Designing a nanobody against a bacterial anti-sigma factor antagonist

The target is a bacterial anti-sigma factor antagonist, and the binder is a nanobody. Every structure and binding effect described here is predicted by computation, not measured.

Target sequence: MEIASEKEKDWVVVSVTGRIDAVTAPEFEKALAEQVARGEKNFLLNFIGLDYISSAGLRSILATAQKLKPGGGKMIFSGLRGTVRDIFQISGFATMFKIFDTREDALK

Starting nanobody: EVQLVESGGGLVQPGGSLRLSCAASGSISYIYVTAWYRQAPGKGRELVAGIIDEGFTGYADSVKGRFTISRDNAKNTLYLQMNSLRPEDTAVYYCAFFVQTNKPGPGKLYWGQGTLVTVSS

The target site combines helical surfaces around Ser55 to Leu62 and Thr83 to Phe93 with loop residues including Arg19, Asp51 and Tyr52. Numbering is sequential along each chain. Replacements are always in the nanobody, whose binding loops are CDR1, CDR2 and CDR3. Each variant is made from the incumbent, the best design so far, and compared with it.

Problem 1. CDR2 Asp53 hydrogen-bonds to the side chain and backbone of target Ser55, while CDR3 Gln100 has no lasting partner. What do Asp53→Leu and Gln100→Tyr do?

Solution. Predicted binding is reduced, and the incumbent stays. No reliable binding geometry emerges. Leucine cannot make aspartate's side-chain hydrogen bonds, which may contribute.

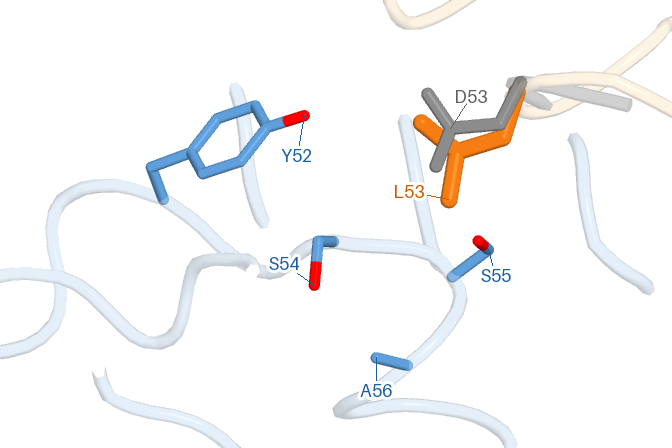
Asp53→Leu, overlaid on the earlier pose near target Tyr52, Ser54, Ser55 and Ala56, with the old side chain gray, the new orange and the target blue. These views use one predicted model apiece and draw its polar contacts as dashes; the text follows the consensus of the predictions, so the two can differ.

Problem 2. CDR1 Tyr32 rests against target Tyr52, and CDR2 Gly55 grazes target Arg59. What follows from Tyr32→Lys and Gly55→Thr?

Solution. The pair is predicted to be tolerated, but is not adopted. Lys32 still meets target Tyr52, though near the like charge of Arg19, and Thr55 only brushes target Ser55 and Arg59. Lysine's hydrocarbon stem may partly substitute for the ring.

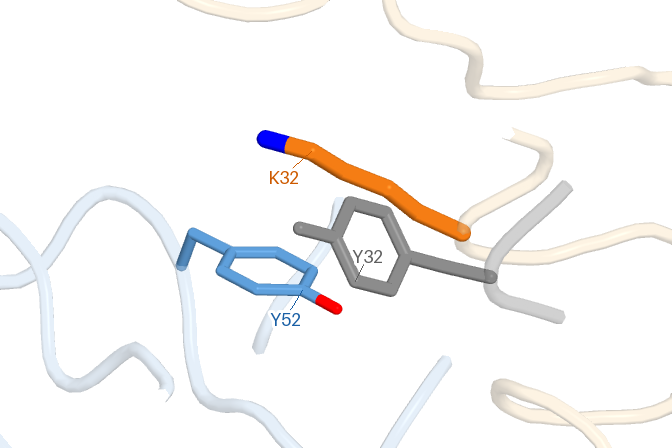
Tyr32→Lys beside target Tyr52.

Problem 3. In CDR2, Ile52 contacts target Ser55, Leu58, Ile87, Ile90 and Ser91, while Gly58 just reaches target Ile90. How do Ile52→Val and Gly58→Asn fare?

Solution. The variant is predicted to bind more tightly and becomes the incumbent. In a shifted pose, Val52 retains target Ser55 and Leu58, and Asn58 hydrogen-bonds to the backbone of target Ser91. A smaller hydrophobe and a new polar anchor may together seat the loop better.

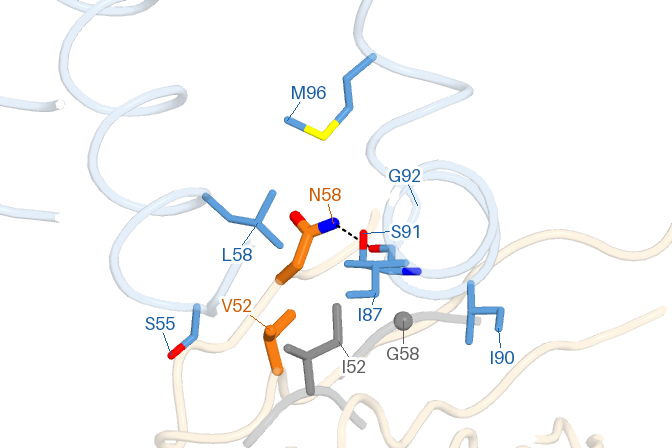
Ile52→Val and Gly58→Asn among target Ser55, Leu58, Ile87, Ile90 and Ser91.

Problem 4. CDR1 Tyr30 lightly touches target Tyr52, as CDR3 Gly107 does target Thr83. What comes of Tyr30→Ser and Gly107→Ser?

Solution. The predicted effect is negative, so neither is kept. Neither serine holds a steady contact, but such faint losses do not clearly explain the result.

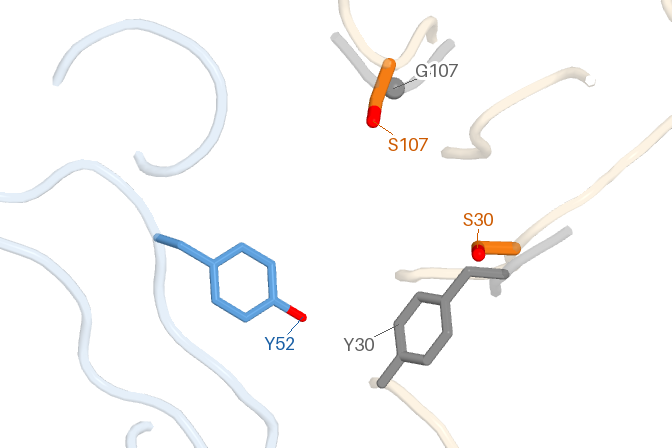
Tyr30→Ser and Gly107→Ser, with target Tyr52.

Problem 5. Asn58 bonds to the backbone of target Ser91, and CDR3 Leu109 lies against target Ile90. What happens with Asn58→Pro and Leu109→Val?

Solution. This variant is expected to be a far weaker binder and is discarded. Its placement is uncertain. Proline removes the hydrogen-bonding amide and may distort CDR2, though the shorter valine could also matter.

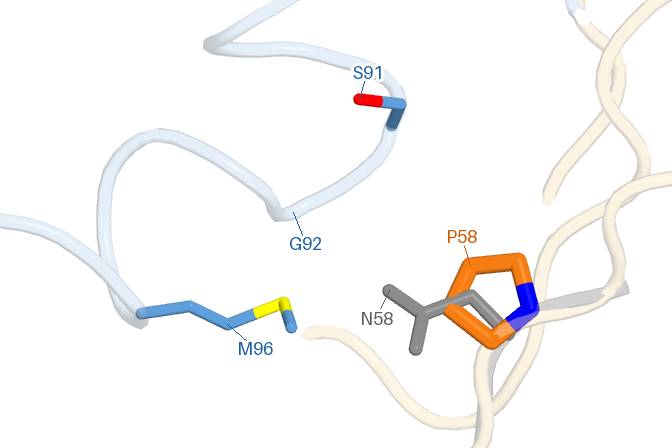
Asn58→Pro, overlaid on the earlier pose near target Ser91, Gly92 and Met96.

Problem 6. Gly55 now lacks a steady partner, while CDR3 Phe98 covers target Thr83, Asp86, Ile87 and Ile90. What do Gly55→Thr and Phe98→Ile bring?

Solution. Predicted binding is improved, and both carry forward. The pose shifts, Ile98 retains only target Thr83, and Thr55 hydrogen-bonds to target Arg59. Binder Tyr32 gains bonds to the target backbone at Ile53 and Ser55. Thr55 brought no evident gain alongside Lys32, so repositioning around the smaller Ile98 may matter, but neither replacement is tested alone.

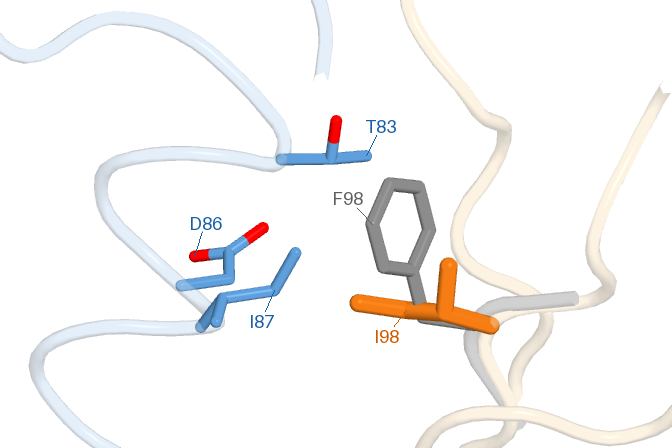
Phe98→Ile near target Thr83, Asp86 and Ile87, with the old binder overlaid on the new pose.

Problem 7. CDR2 Phe56 nestles among target Ser55, Leu58, Arg59, Leu62 and Phe93, and the Gly107 backbone bonds to target Thr83. How do Phe56→Tyr and Gly107→Ser compare?

Solution. The variant is predicted to bind more weakly and is dropped. Tyr56 contacts only target Ser55 and Ser91, Ser107 bonds to target Thr83, and binder Tyr32 loses its bonds to the target backbone. A hydroxyl may suit the greasy patch poorly, although Ser107 has now accompanied two setbacks.

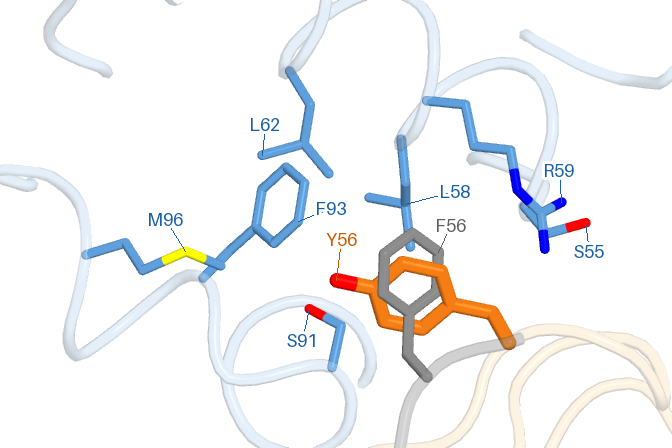
Phe56→Tyr among target Ser55, Leu58, Leu62, Ser91 and Phe93.

Problem 8. Phe56 occupies that same patch, and Gln100 skims target Tyr52. What about Phe56→Ile with Gln100→Ile?

Solution. Predicted binding is essentially unchanged, and the incumbent remains. Ile56 retains target Leu58, Arg59 and Leu62, while Ile100 finds no steady partner. Isoleucine apparently preserves enough hydrophobic contact without a ring.

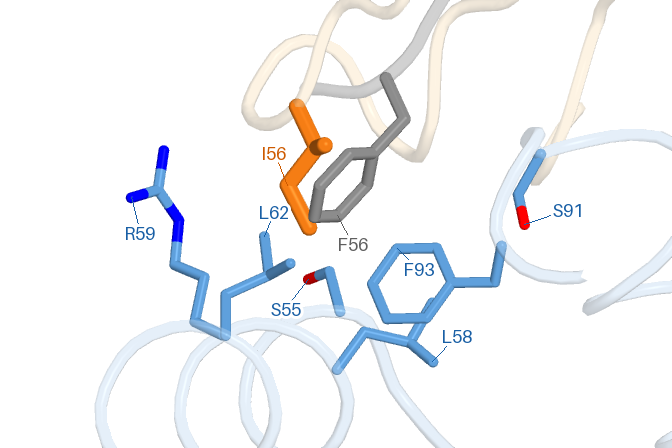
Phe56→Ile near target Leu58, Arg59, Leu62 and Phe93.

Problem 9. Asn58 now bonds to the target backbone at Gln89 and Ile90 and touches Ser91 and Gly92. CDR3 Gly105 brushes target Arg19 and Asp51. What results from Asn58→Ser and Gly105→Leu?

Solution. These are predicted to be tolerated, without displacing the incumbent. Ser58 keeps the bond to target Ile90, which may suffice, and Leu105 makes no lasting contact.

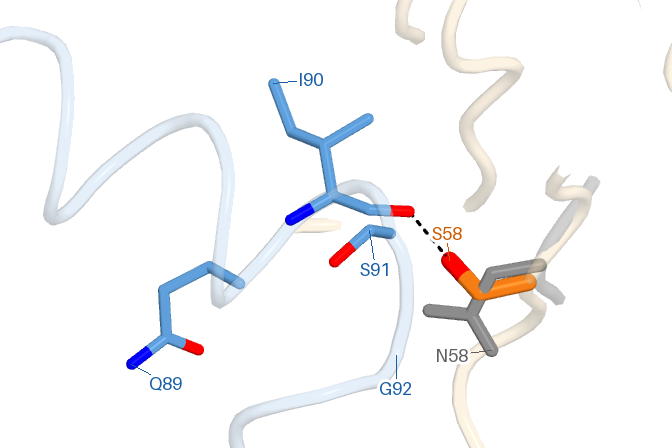
Asn58→Ser beside target Gln89, Ile90, Ser91 and Gly92.

Problem 10. Asp53 hydrogen-bonds to target Ser55, beside the patch under binder Phe56. How do Asp53→Glu and Phe56→Leu perform?

Solution. Predicted binding is greatly reduced, and both are rejected. In a shifted pose, Glu53 bonds to target Tyr52 and Ser55, Leu56 loses target Ser55 and Leu62, and binder Tyr32 loses its bonds to the target backbone. The longer acid and reshaped hydrophobe may fit poorly together, though the contacts hardly explain so large a drop.

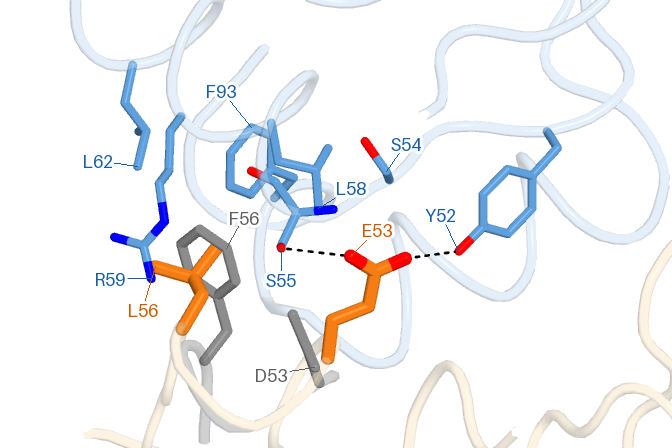
Asp53→Glu and Phe56→Leu near target Tyr52, Ser55, Leu58, Leu62 and Phe93.

Problem 11. Phe56 spans the patch around target Leu58, and CDR3 Pro106 leans on target Asp51. What is the effect of Phe56→Val and Pro106→Ile?

Solution. The pair is predicted to be severely damaging and is set aside. Ile106 still meets target Asp51, but Val56 merely grazes target Ser91. Valine is probably too short to cover the patch.

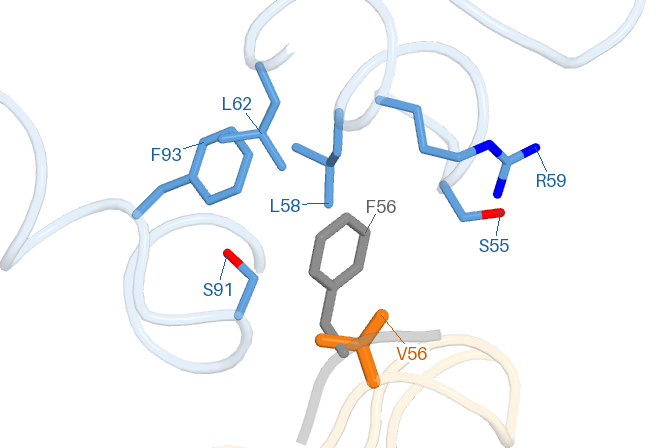
Phe56→Val with target Leu58, Arg59, Leu62, Ser91 and Phe93.

Problem 12. Asp53 bonds to target Ser55, whereas CDR3 Thr101 has no stable contact. What do Asp53→Thr and Thr101→Ile do?

Solution. Predicted binding is about the same, so the incumbent stands. The pose moves, Thr53 settles against target Leu58 and Arg59, and Ile101 stays unengaged. The new packing may offset the lost hydrogen bond.

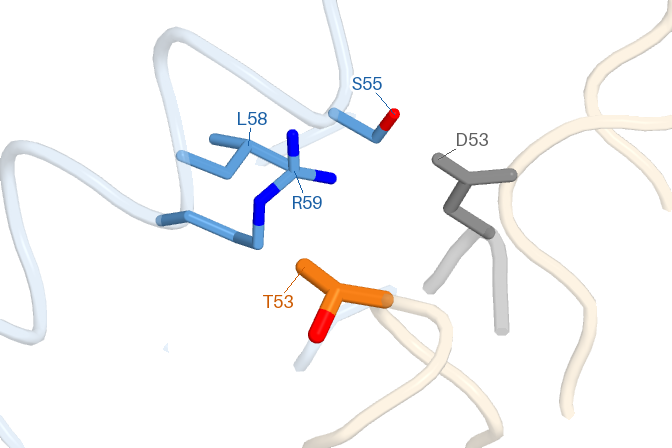
Asp53→Thr near target Ser55, Leu58 and Arg59, with the old binder overlaid on the new pose.

Problem 13. Tyr32 contacts target Tyr52, Ile53, Ser54 and Ile87 and bonds to the target backbone, while Asp53 holds target Ser55. What follows from Tyr32→Phe and Asp53→Phe?

Solution. The variant is predicted to bind far more weakly and is not kept. Phe32 retains only target Tyr52, and Phe53 lies against target Ser55 and Leu58. Neither hydrogen-bonds. Since other replacements at each position are tolerated, the cause may be the combined loss of polarity or the bulk of Phe53.

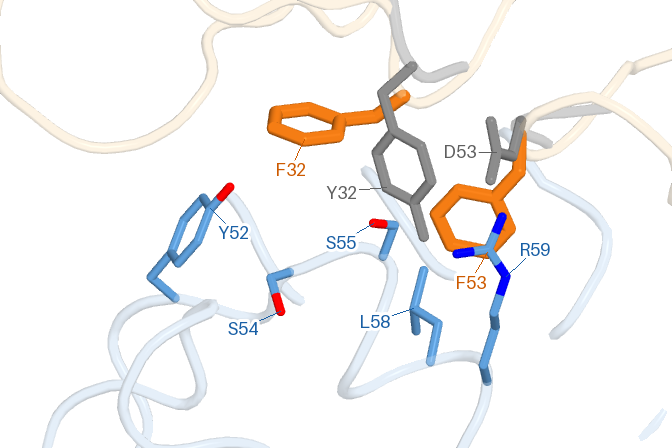
Tyr32→Phe and Asp53→Phe near target Tyr52, Ser55 and Leu58, with the old binder overlaid on the new pose.

Problem 14. CDR1 Ala35 touches target Ile90, and Val52 touches target Ile90 and Ser91. How do Ala35→Phe and Val52→Ser fare?

Solution. The predicted effect is strongly negative, leaving the incumbent in place. The complex cannot be modelled reliably. Phenylalanine may crowd target Ile90, while serine gives up hydrophobic surface.

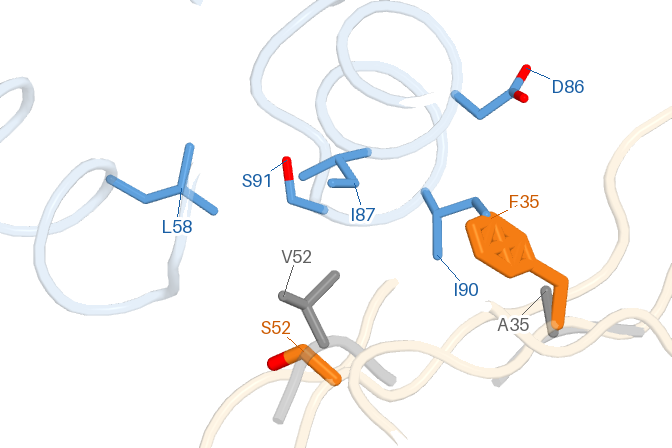
Ala35→Phe and Val52→Ser, overlaid on the earlier pose near target Leu58, Ile87, Ile90 and Ser91.

Problem 15. CDR1 Val33 sits against target Ile90, and Leu109 now skims target Thr83 and Asp86. What comes of Val33→Ala and Leu109→Tyr?

Solution. The pair is predicted to be advantageous and joins the incumbent. Ala33 only brushes target Ile87 and Ile90, while Tyr109 presses against target Thr83 and Asp86 and hydrogen-bonds to both. Those bonds may help, as may the room alanine leaves.

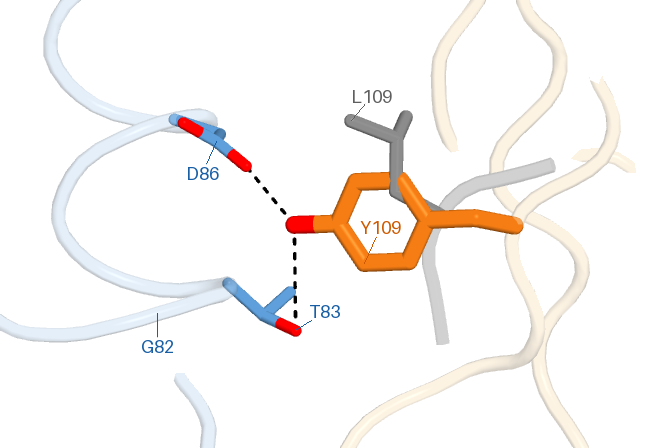
Leu109→Tyr beside target Gly82, Thr83 and Asp86.

Problem 16. Pro106 now just reaches target Asp51 and Thr83, while Tyr109 bonds to target Thr83 and Asp86. What happens with Pro106→Arg and Tyr109→Leu?

Solution. This variant is expected to be a stronger binder and becomes the incumbent. Arg106 forms a salt bridge with target Asp51, bonds to the backbone of target Leu50, and uses its own backbone to bond to target Thr83. Leu109 only grazes target Asp86. Arginine's charge pairing and hydrogen bonds plausibly outweigh the lost tyrosine contacts.

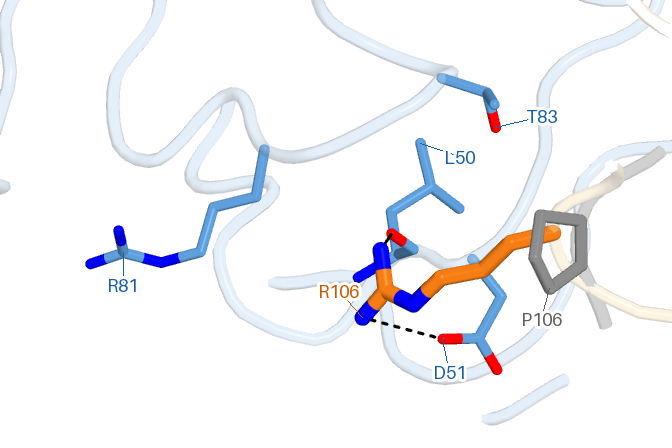
Pro106→Arg among target Leu50, Asp51, Arg81 and Thr83.

Problem 17. Asn58 bonds to the backbone of target Ile90 and touches Ser91, and the Gly105 backbone bonds to target Arg19. What do Asn58→Thr and Gly105→Glu bring?

Solution. Predicted binding is reduced, and neither carries forward. Thr58 bonds to the backbone of target Ser91 instead, and Glu105 scarcely reaches target Arg19 despite their opposite charges. Glycine's flexibility may matter beside binder Arg106, although Leu105 is tolerated in the earlier loop.

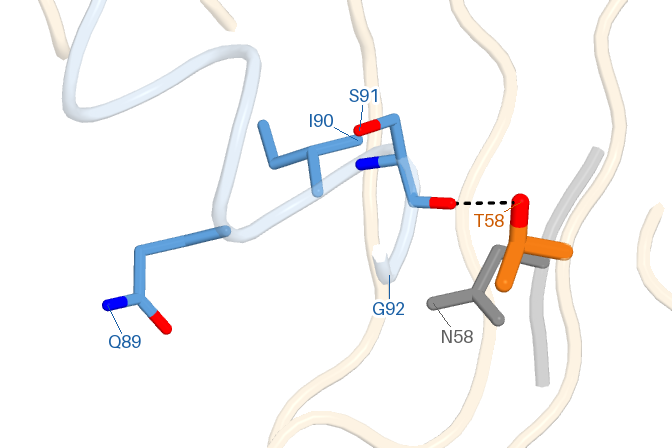
Asn58→Thr beside target Gln89, Ile90, Ser91 and Gly92.

The best design overall is variant 16, carrying Val33→Ala, Ile52→Val, Gly55→Thr, Gly58→Asn, Phe98→Ile and Pro106→Arg. It is predicted to bind far more tightly than the starting nanobody, with a confidently modelled interface.

Final nanobody: EVQLVESGGGLVQPGGSLRLSCAASGSISYIYATAWYRQAPGKGRELVAGIVDETFTNYADSVKGRFTISRDNAKNTLYLQMNSLRPEDTAVYYCAFIVQTNKPGRGKLYWGQGTLVTVSS

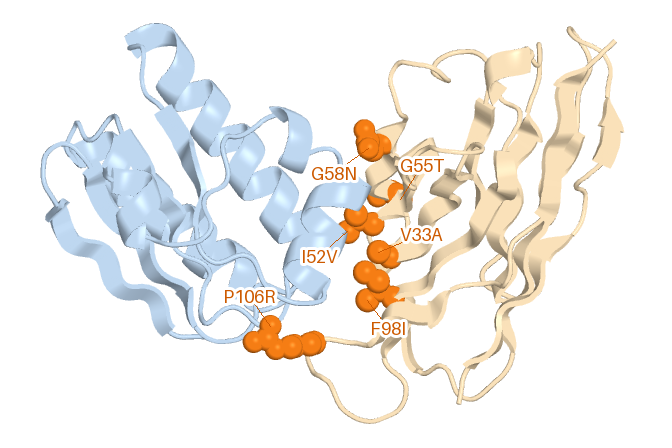
The final complex, with the target pale blue, the binder pale orange and side chains that differ from the start as orange spheres.

The predictions favor a hydrophobic center with polar anchors around it, although paired replacements leave individual contributions uncertain. Binder position 56 suits phenylalanine, or isoleucine, over target Leu58, Arg59 and Leu62. Binder Val52 meets target Leu58 and Ile87, binder Ala35 and framework Leu47 meet target Ile90, and binder Ile98 meets target Thr83.

Around that center, the predictions favor binder Arg106 opposite target Asp51, Gly105 and Tyr32 bonding to target Arg19, and asparagine or serine at 58 for the backbone of target Ile90. Binder position 53 suits a short polar residue near target Ser55. Binder Thr55 and framework Tyr37 add hydrogen bonds to target Arg59 and Gln89, respectively.

The binder choices to avoid are those accompanying the largest predicted losses: valine or leucine at 56, glutamate at 53, phenylalanines at 32 and 53 together, proline at 58 with valine at 109, and bulk at 35 with serine at 52. Serine at 107 also accompanies weaker predicted binding both times it appears.